Student: The target is CtrA, a cell cycle response regulator from Alphaproteobacteria, possibly just one domain of it.

Target: MDVDGKPVHLTGKEYQMLELLSLRKGTTLTKEMFLNHLYGGMDEPELKIIDVFICKLRKKLSEVTGGENYIETVWGRGYVLRDPAPAEQTDGPRLALRA

Starting nanobody, numbered sequentially along the chain: QVQLVESGGGLVQAGGSLRLSCAASGFDASTYDMYWYRQAPGKEREWVAAIIGDDDITEYADSVKGRFTISRDNAKNTVYLQMNSLKPEDTAVYYCYVDIYGDYWGQGTQVTVSA

What is the site like?

Tutor: Target helices present hydrophobic Ile49, Val52 and Phe53 amid several lysines, beside an acidic loop carrying Asp43 and Glu46. All structures and effects here are computed, not measured.

Student: In the binder, what about isoleucine 52 to leucine, isoleucine 57 to alanine and isoleucine 100 to valine? Both CDR2 isoleucines touch target Val52, and Ile52 also meets target Ile49.

Tutor: Predicted binding is essentially unchanged, so the start remains the running best. Leu52 lies against target Val52, Phe53 and Lys56, while Ala57 only grazes Val52. Gains and losses may cancel.

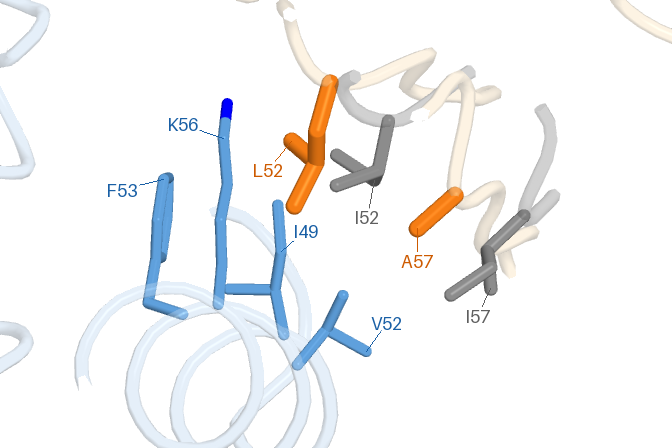
Isoleucine 52 to leucine and isoleucine 57 to alanine near target Val52 and Phe53, with old side chains gray, new ones orange and target residues blue. Dashes in these pictures mark polar contacts in a single prediction; the text goes by what most predictions agree on, which may be fewer bonds.

Student: And aspartate 33 to histidine, isoleucine 52 to valine and tyrosine 101 to aspartate? Asp33 pairs with target Lys56, and Tyr101 rests on target Leu10 and Tyr15.

Tutor: A large predicted loss, with no reliable pose. Removing a salt bridge and hydrophobic surface together may explain it.

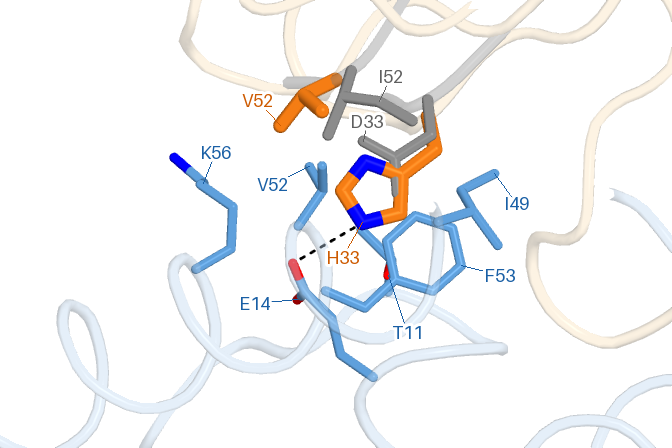
Aspartate 33 to histidine and isoleucine 52 to valine near target Val52 and Lys56.

Student: What of tyrosine 35 to tryptophan, alanine 50 to methionine, tyrosine 97 to glutamate and aspartate 99 to isoleucine? Tyr35 hydrogen-bonds to target Tyr39, Ala50 grazes target Ile49, and the other two engage target Lys13.

Tutor: Predicted binding is greatly reduced, and the binder's placement is uncertain. Isoleucine cannot pair with lysine, and the bulkier residues may crowd the interface.

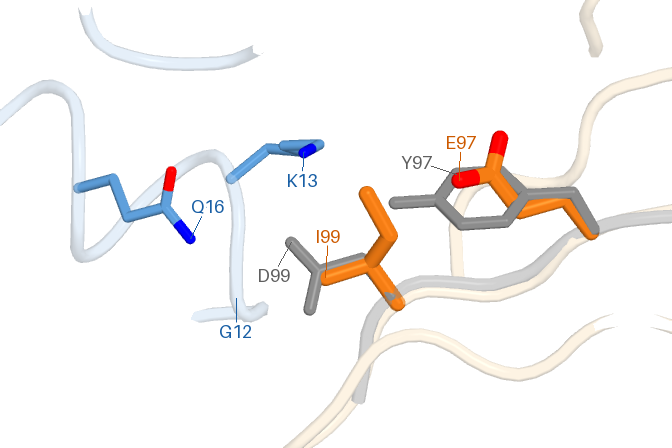
Aspartate 99 to isoleucine and tyrosine 97 to glutamate, overlaid near target Lys13.

Student: Suppose we take alanine 50 to serine, isoleucine 52 to tyrosine and aspartate 99 to glutamine, at those contacts with target Ile49, Val52 and Lys13?

Tutor: This is expected to be a much weaker binder, without a dependable pose. Glutamine lacks the charge, and tyrosine may be too large.

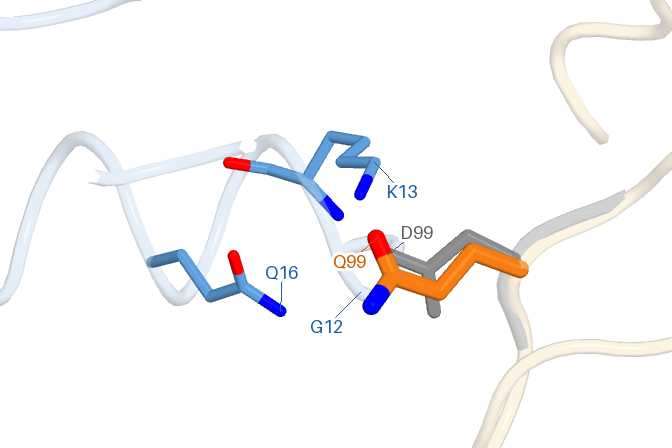
Aspartate 99 to glutamine, overlaid near target Lys13.

Student: How about alanine 29 to serine, methionine 34 to isoleucine and isoleucine 52 to leucine? Only Ile52 contacts the target.

Tutor: A predicted gain, making this the running best. Leu52 again reaches target Phe53 and Lys56. The binder's Gly53 backbone bonds to Lys56 and its Asp54 pairs with target Lys60, though its Asp55 loses target Lys59. Leucine alongside other substitutions was neutral earlier, so the CDR1 changes may contribute indirectly.

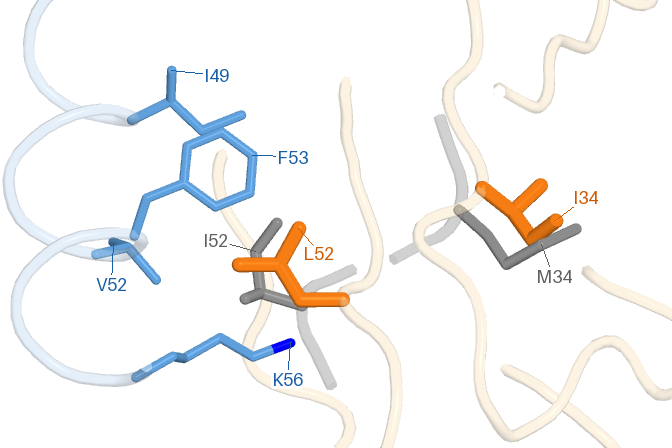
Isoleucine 52 to leucine and methionine 34 to isoleucine, with target Phe53 and Lys56.

Student: And aspartate 28 to threonine, isoleucine 57 to alanine and isoleucine 100 to valine? Just Ile57 touches the target, at Val52.

Tutor: Predicted binding is improved, and all three carry forward. Ala57 only brushes target Val52 and Lys56, while binder Asp33 settles against target Phe53. A smaller residue may let CDR2 sit better, but none is tested alone.

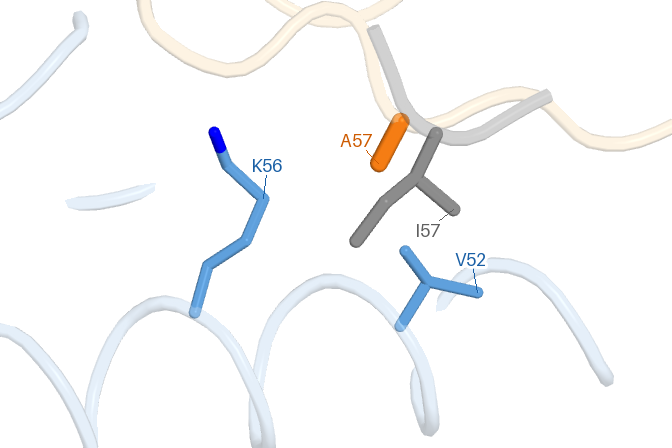
Isoleucine 57 to alanine near target Val52 and Lys56.

Student: What about tyrosine 35 to threonine, leucine 52 to tryptophan and glycine 53 to lysine? These meet target Tyr39, the hydrophobic patch and Lys56, respectively.

Tutor: The combination is predicted to be very harmful, and no convincing complex emerges. Threonine is probably too short, tryptophan too bulky, and lysine repelled by target Lys56.

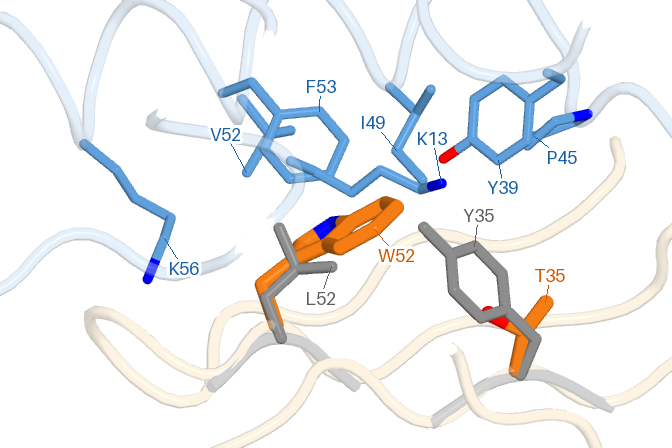
Leucine 52 to tryptophan and tyrosine 35 to threonine, overlaid near target Tyr39 and Phe53.

Student: Consider aspartate 33 to threonine, leucine 52 to glycine and glutamate 59 to alanine. The first two touch target Phe53, and Glu59 pairs with target Lys48.

Tutor: Predicted binding is sharply reduced, with the pose unresolved. Glycine presumably leaves the patch uncovered, and alanine forfeits a salt bridge.

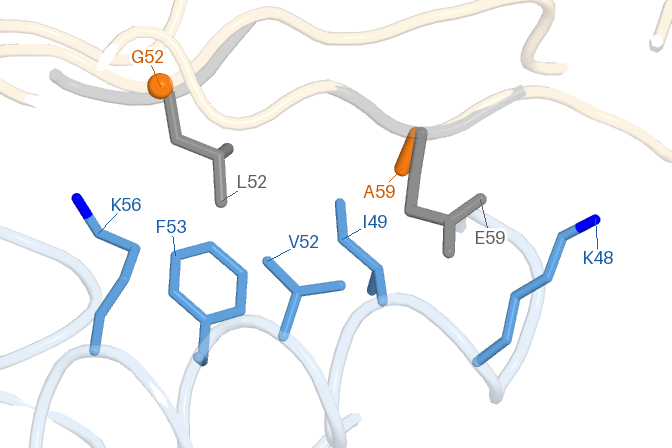
Leucine 52 to glycine and glutamate 59 to alanine, overlaid near target Lys48 and Phe53.

Student: And aspartate 33 to asparagine, tyrosine 35 to arginine and tyrosine 97 to arginine? Asp33 touches target Phe53, Tyr35 meets target Tyr39 and Pro45, and Tyr97 now lacks steady contacts.

Tutor: The predicted loss is large, with no trustworthy placement. Added positive charge probably suits this lysine-rich face poorly.

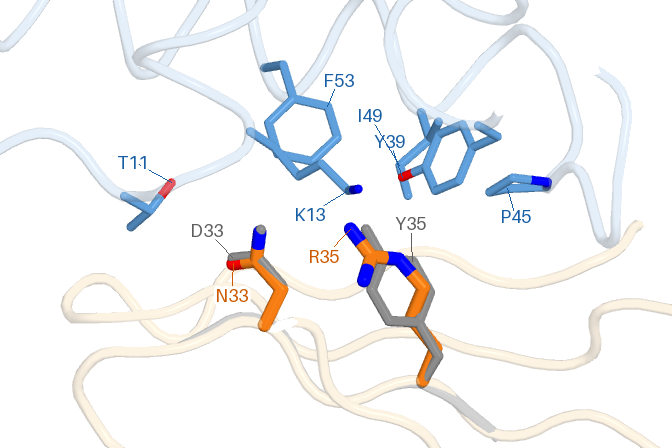
Tyrosine 35 to arginine and aspartate 33 to asparagine, overlaid near target Lys13 and Tyr39.

Student: What of leucine 52 to methionine, aspartate 54 to glycine and aspartate 55 to asparagine? Leu52 covers the patch, Asp54 engages target His9 and Lys60, and Asp55 pairs with target Lys56.

Tutor: Expect a far weaker binder. Met52 keeps leucine's partners, but Gly54 holds nothing and Asn55 scarcely reaches Lys56. The lost acids are the likelier cause.

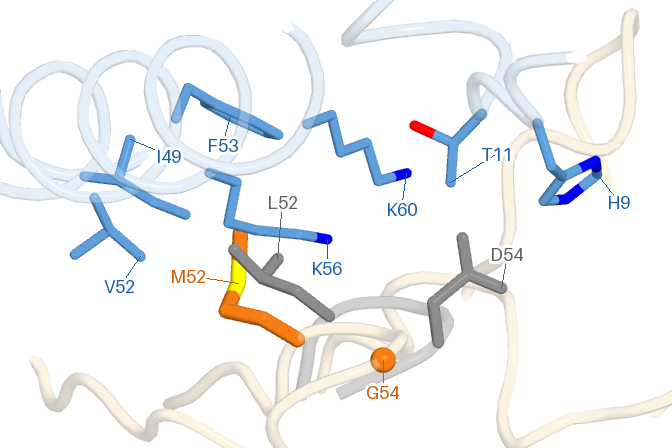
Leucine 52 to methionine and aspartate 54 to glycine, with target His9, Phe53 and Lys60.

Student: Suppose we revert serine 29 to alanine, isoleucine 34 to methionine, leucine 52 to isoleucine and alanine 57 to isoleucine? Only the last two touch the target, around Val52.

Tutor: Predicted binding is reduced. Ile52 keeps leucine's partners and adds target Ile49, while Ile57 rests on target Val52, so the contacts offer little explanation.

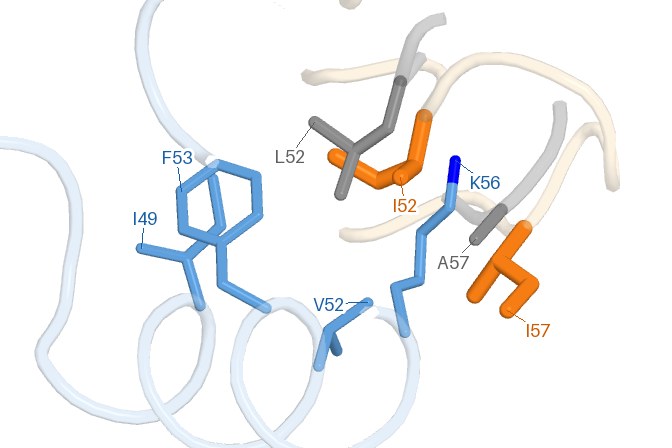
Leucine 52 to isoleucine and alanine 57 to isoleucine near target Ile49 and Val52.

Student: How about threonine 31 to glutamine, leucine 52 to isoleucine, aspartate 54 to glutamine and glutamate 59 to glutamine? Thr31 grazes target Thr11, Leu52 covers the patch, and the acids pair with target Lys60 and Lys48.

Tutor: A large predicted loss, leaving no credible pose. Ile52 permits one elsewhere, which points toward the neutralized acids.

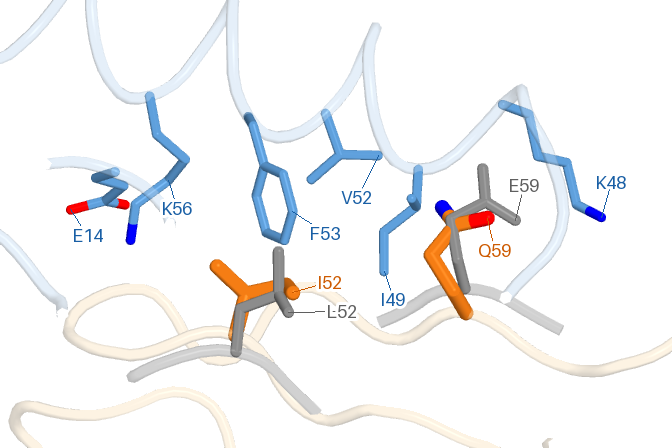
Leucine 52 to isoleucine and glutamate 59 to glutamine, overlaid near target Lys48 and Val52.

Student: And threonine 31 to aspartate, isoleucine 34 to methionine, aspartate 54 to glycine and glycine 102 to glutamate? Of these, only Asp54 has substantial contacts, with target His9 and Lys60.

Tutor: Together they are predicted to be very harmful. None of the new residues holds the target, and binder Tyr35 loses target Tyr39. Asp54 may anchor the wider interface.

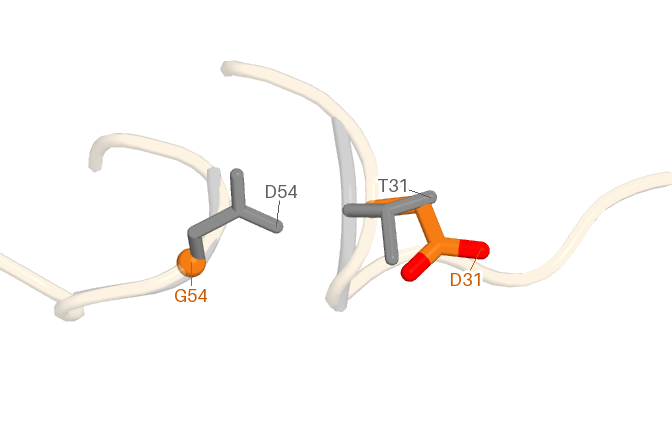
Aspartate 54 to glycine and threonine 31 to aspartate, with the old binder overlaid on the new pose.

Student: What about just isoleucine 34 to methionine, aspartate 54 to glycine and glycine 102 to glutamate, leaving Thr31 by target Thr11?

Tutor: Predicted binding is again greatly reduced. The pose shifts, and the same contacts with target His9, Lys60 and Tyr39 vanish. The loss therefore does not require Asp31, and removing Asp54 remains the main suspect.

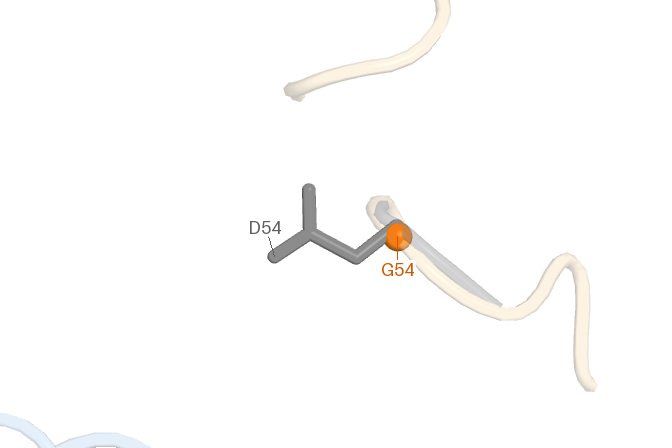
Aspartate 54 to glycine, with the old binder overlaid on the new pose.

Student: Consider threonine 31 to aspartate, aspartate 99 to glutamate, tyrosine 101 to histidine and glycine 102 to serine. Thr31 grazes target Thr11, Asp99 pairs with target Lys13, and the others lack steady contacts here.

Tutor: This is expected to be a stronger binder and becomes the running best. Glu99 keeps the salt bridge, and binder Asp62 gains contact with target Glu46. Glutamate's reach may help, but the contacts do not settle it.

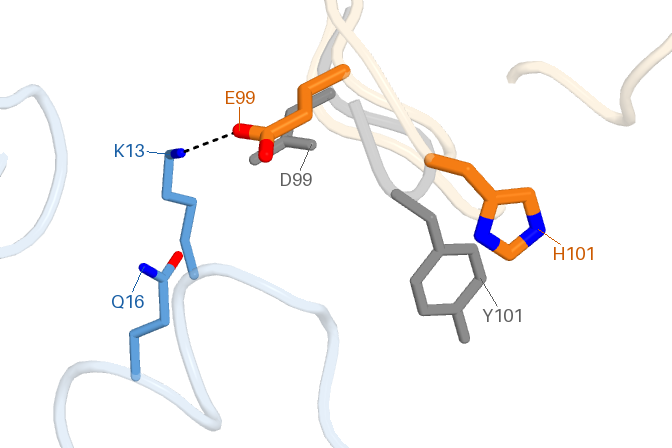
Aspartate 99 to glutamate and tyrosine 101 to histidine near target Lys13.

Student: And serine 29 to valine, alanine 57 to leucine, glutamate 99 to aspartate and histidine 101 to tyrosine? Ala57 brushes target Val52 and Lys56, and Glu99 pairs with target Lys13.

Tutor: The predicted loss is large. Asp99 still pairs with Lys13, but Leu57 presses against Val52 and Lys56, and binder Asp55 loses its bridge to Lys56. Leucine may displace that acid.

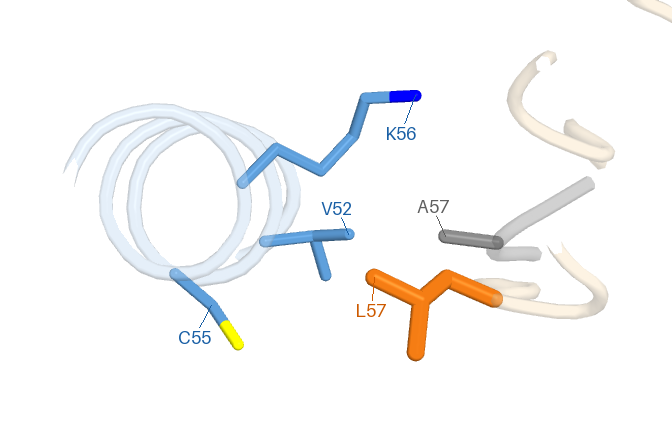
Alanine 57 to leucine near target Val52 and Lys56.

Student: What of aspartate 55 to glutamine, alanine 57 to proline and glutamate 59 to aspartate? Asp55 pairs with target Lys56, Ala57 skims it, and Glu59 lies against target Lys48 and Val52.

Tutor: Predicted binding is severely reduced, and no pose is convincing. Glutamine gives up a salt bridge, and proline may distort CDR2.

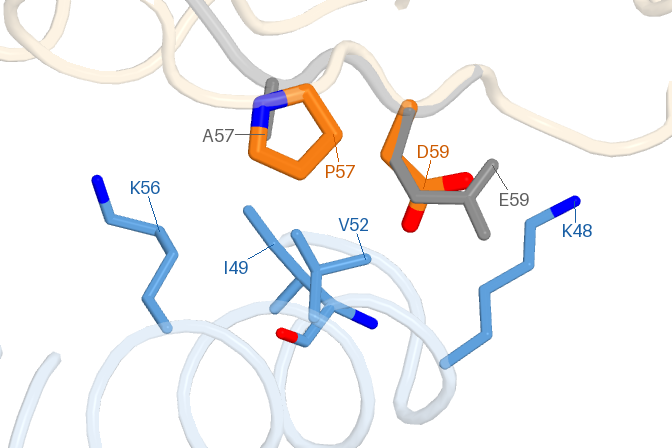
Glutamate 59 to aspartate and alanine 57 to proline, overlaid near target Lys48 and Val52.

Student: Which design is best overall?

Tutor: The variant that introduced Glu99, predicted to bind far better than the start: QVQLVESGGGLVQAGGSLRLSCAASGFTSSDYDIYWYRQAPGKEREWVAAILGDDDATEYADSVKGRFTISRDNAKNTVYLQMNSLKPEDTAVYYCYVEVHSDYWGQGTQVTVSA

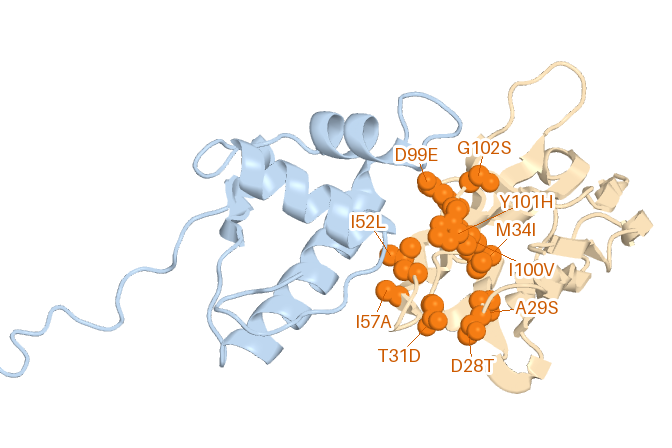
The final complex, target pale blue and binder pale orange, with side chains that differ from the start as orange spheres.

Student: So what does this target want?

Tutor: The predictions favor a medium-sized hydrophobic residue on target Val52 and Phe53, here Leu52, with small Ala57 nearby. They favor acids facing the target's lysines: Asp54 to Lys60, Asp55 to Lys56, Asp62 to Lys48 and Glu99 to Lys13. Binder Asp33 and Glu59 add packing, Tyr35 bonds to target Tyr39, and the unvaried framework residues Tyr37, Arg45, Trp47 and Trp105 hold the acidic loop.

They disfavor removing the CDR2 acids, replacing Tyr35, adding positive charge near the lysines, and putting aromatics or glycine at binder position 52. Since substitutions come in groups, each preference is an inference.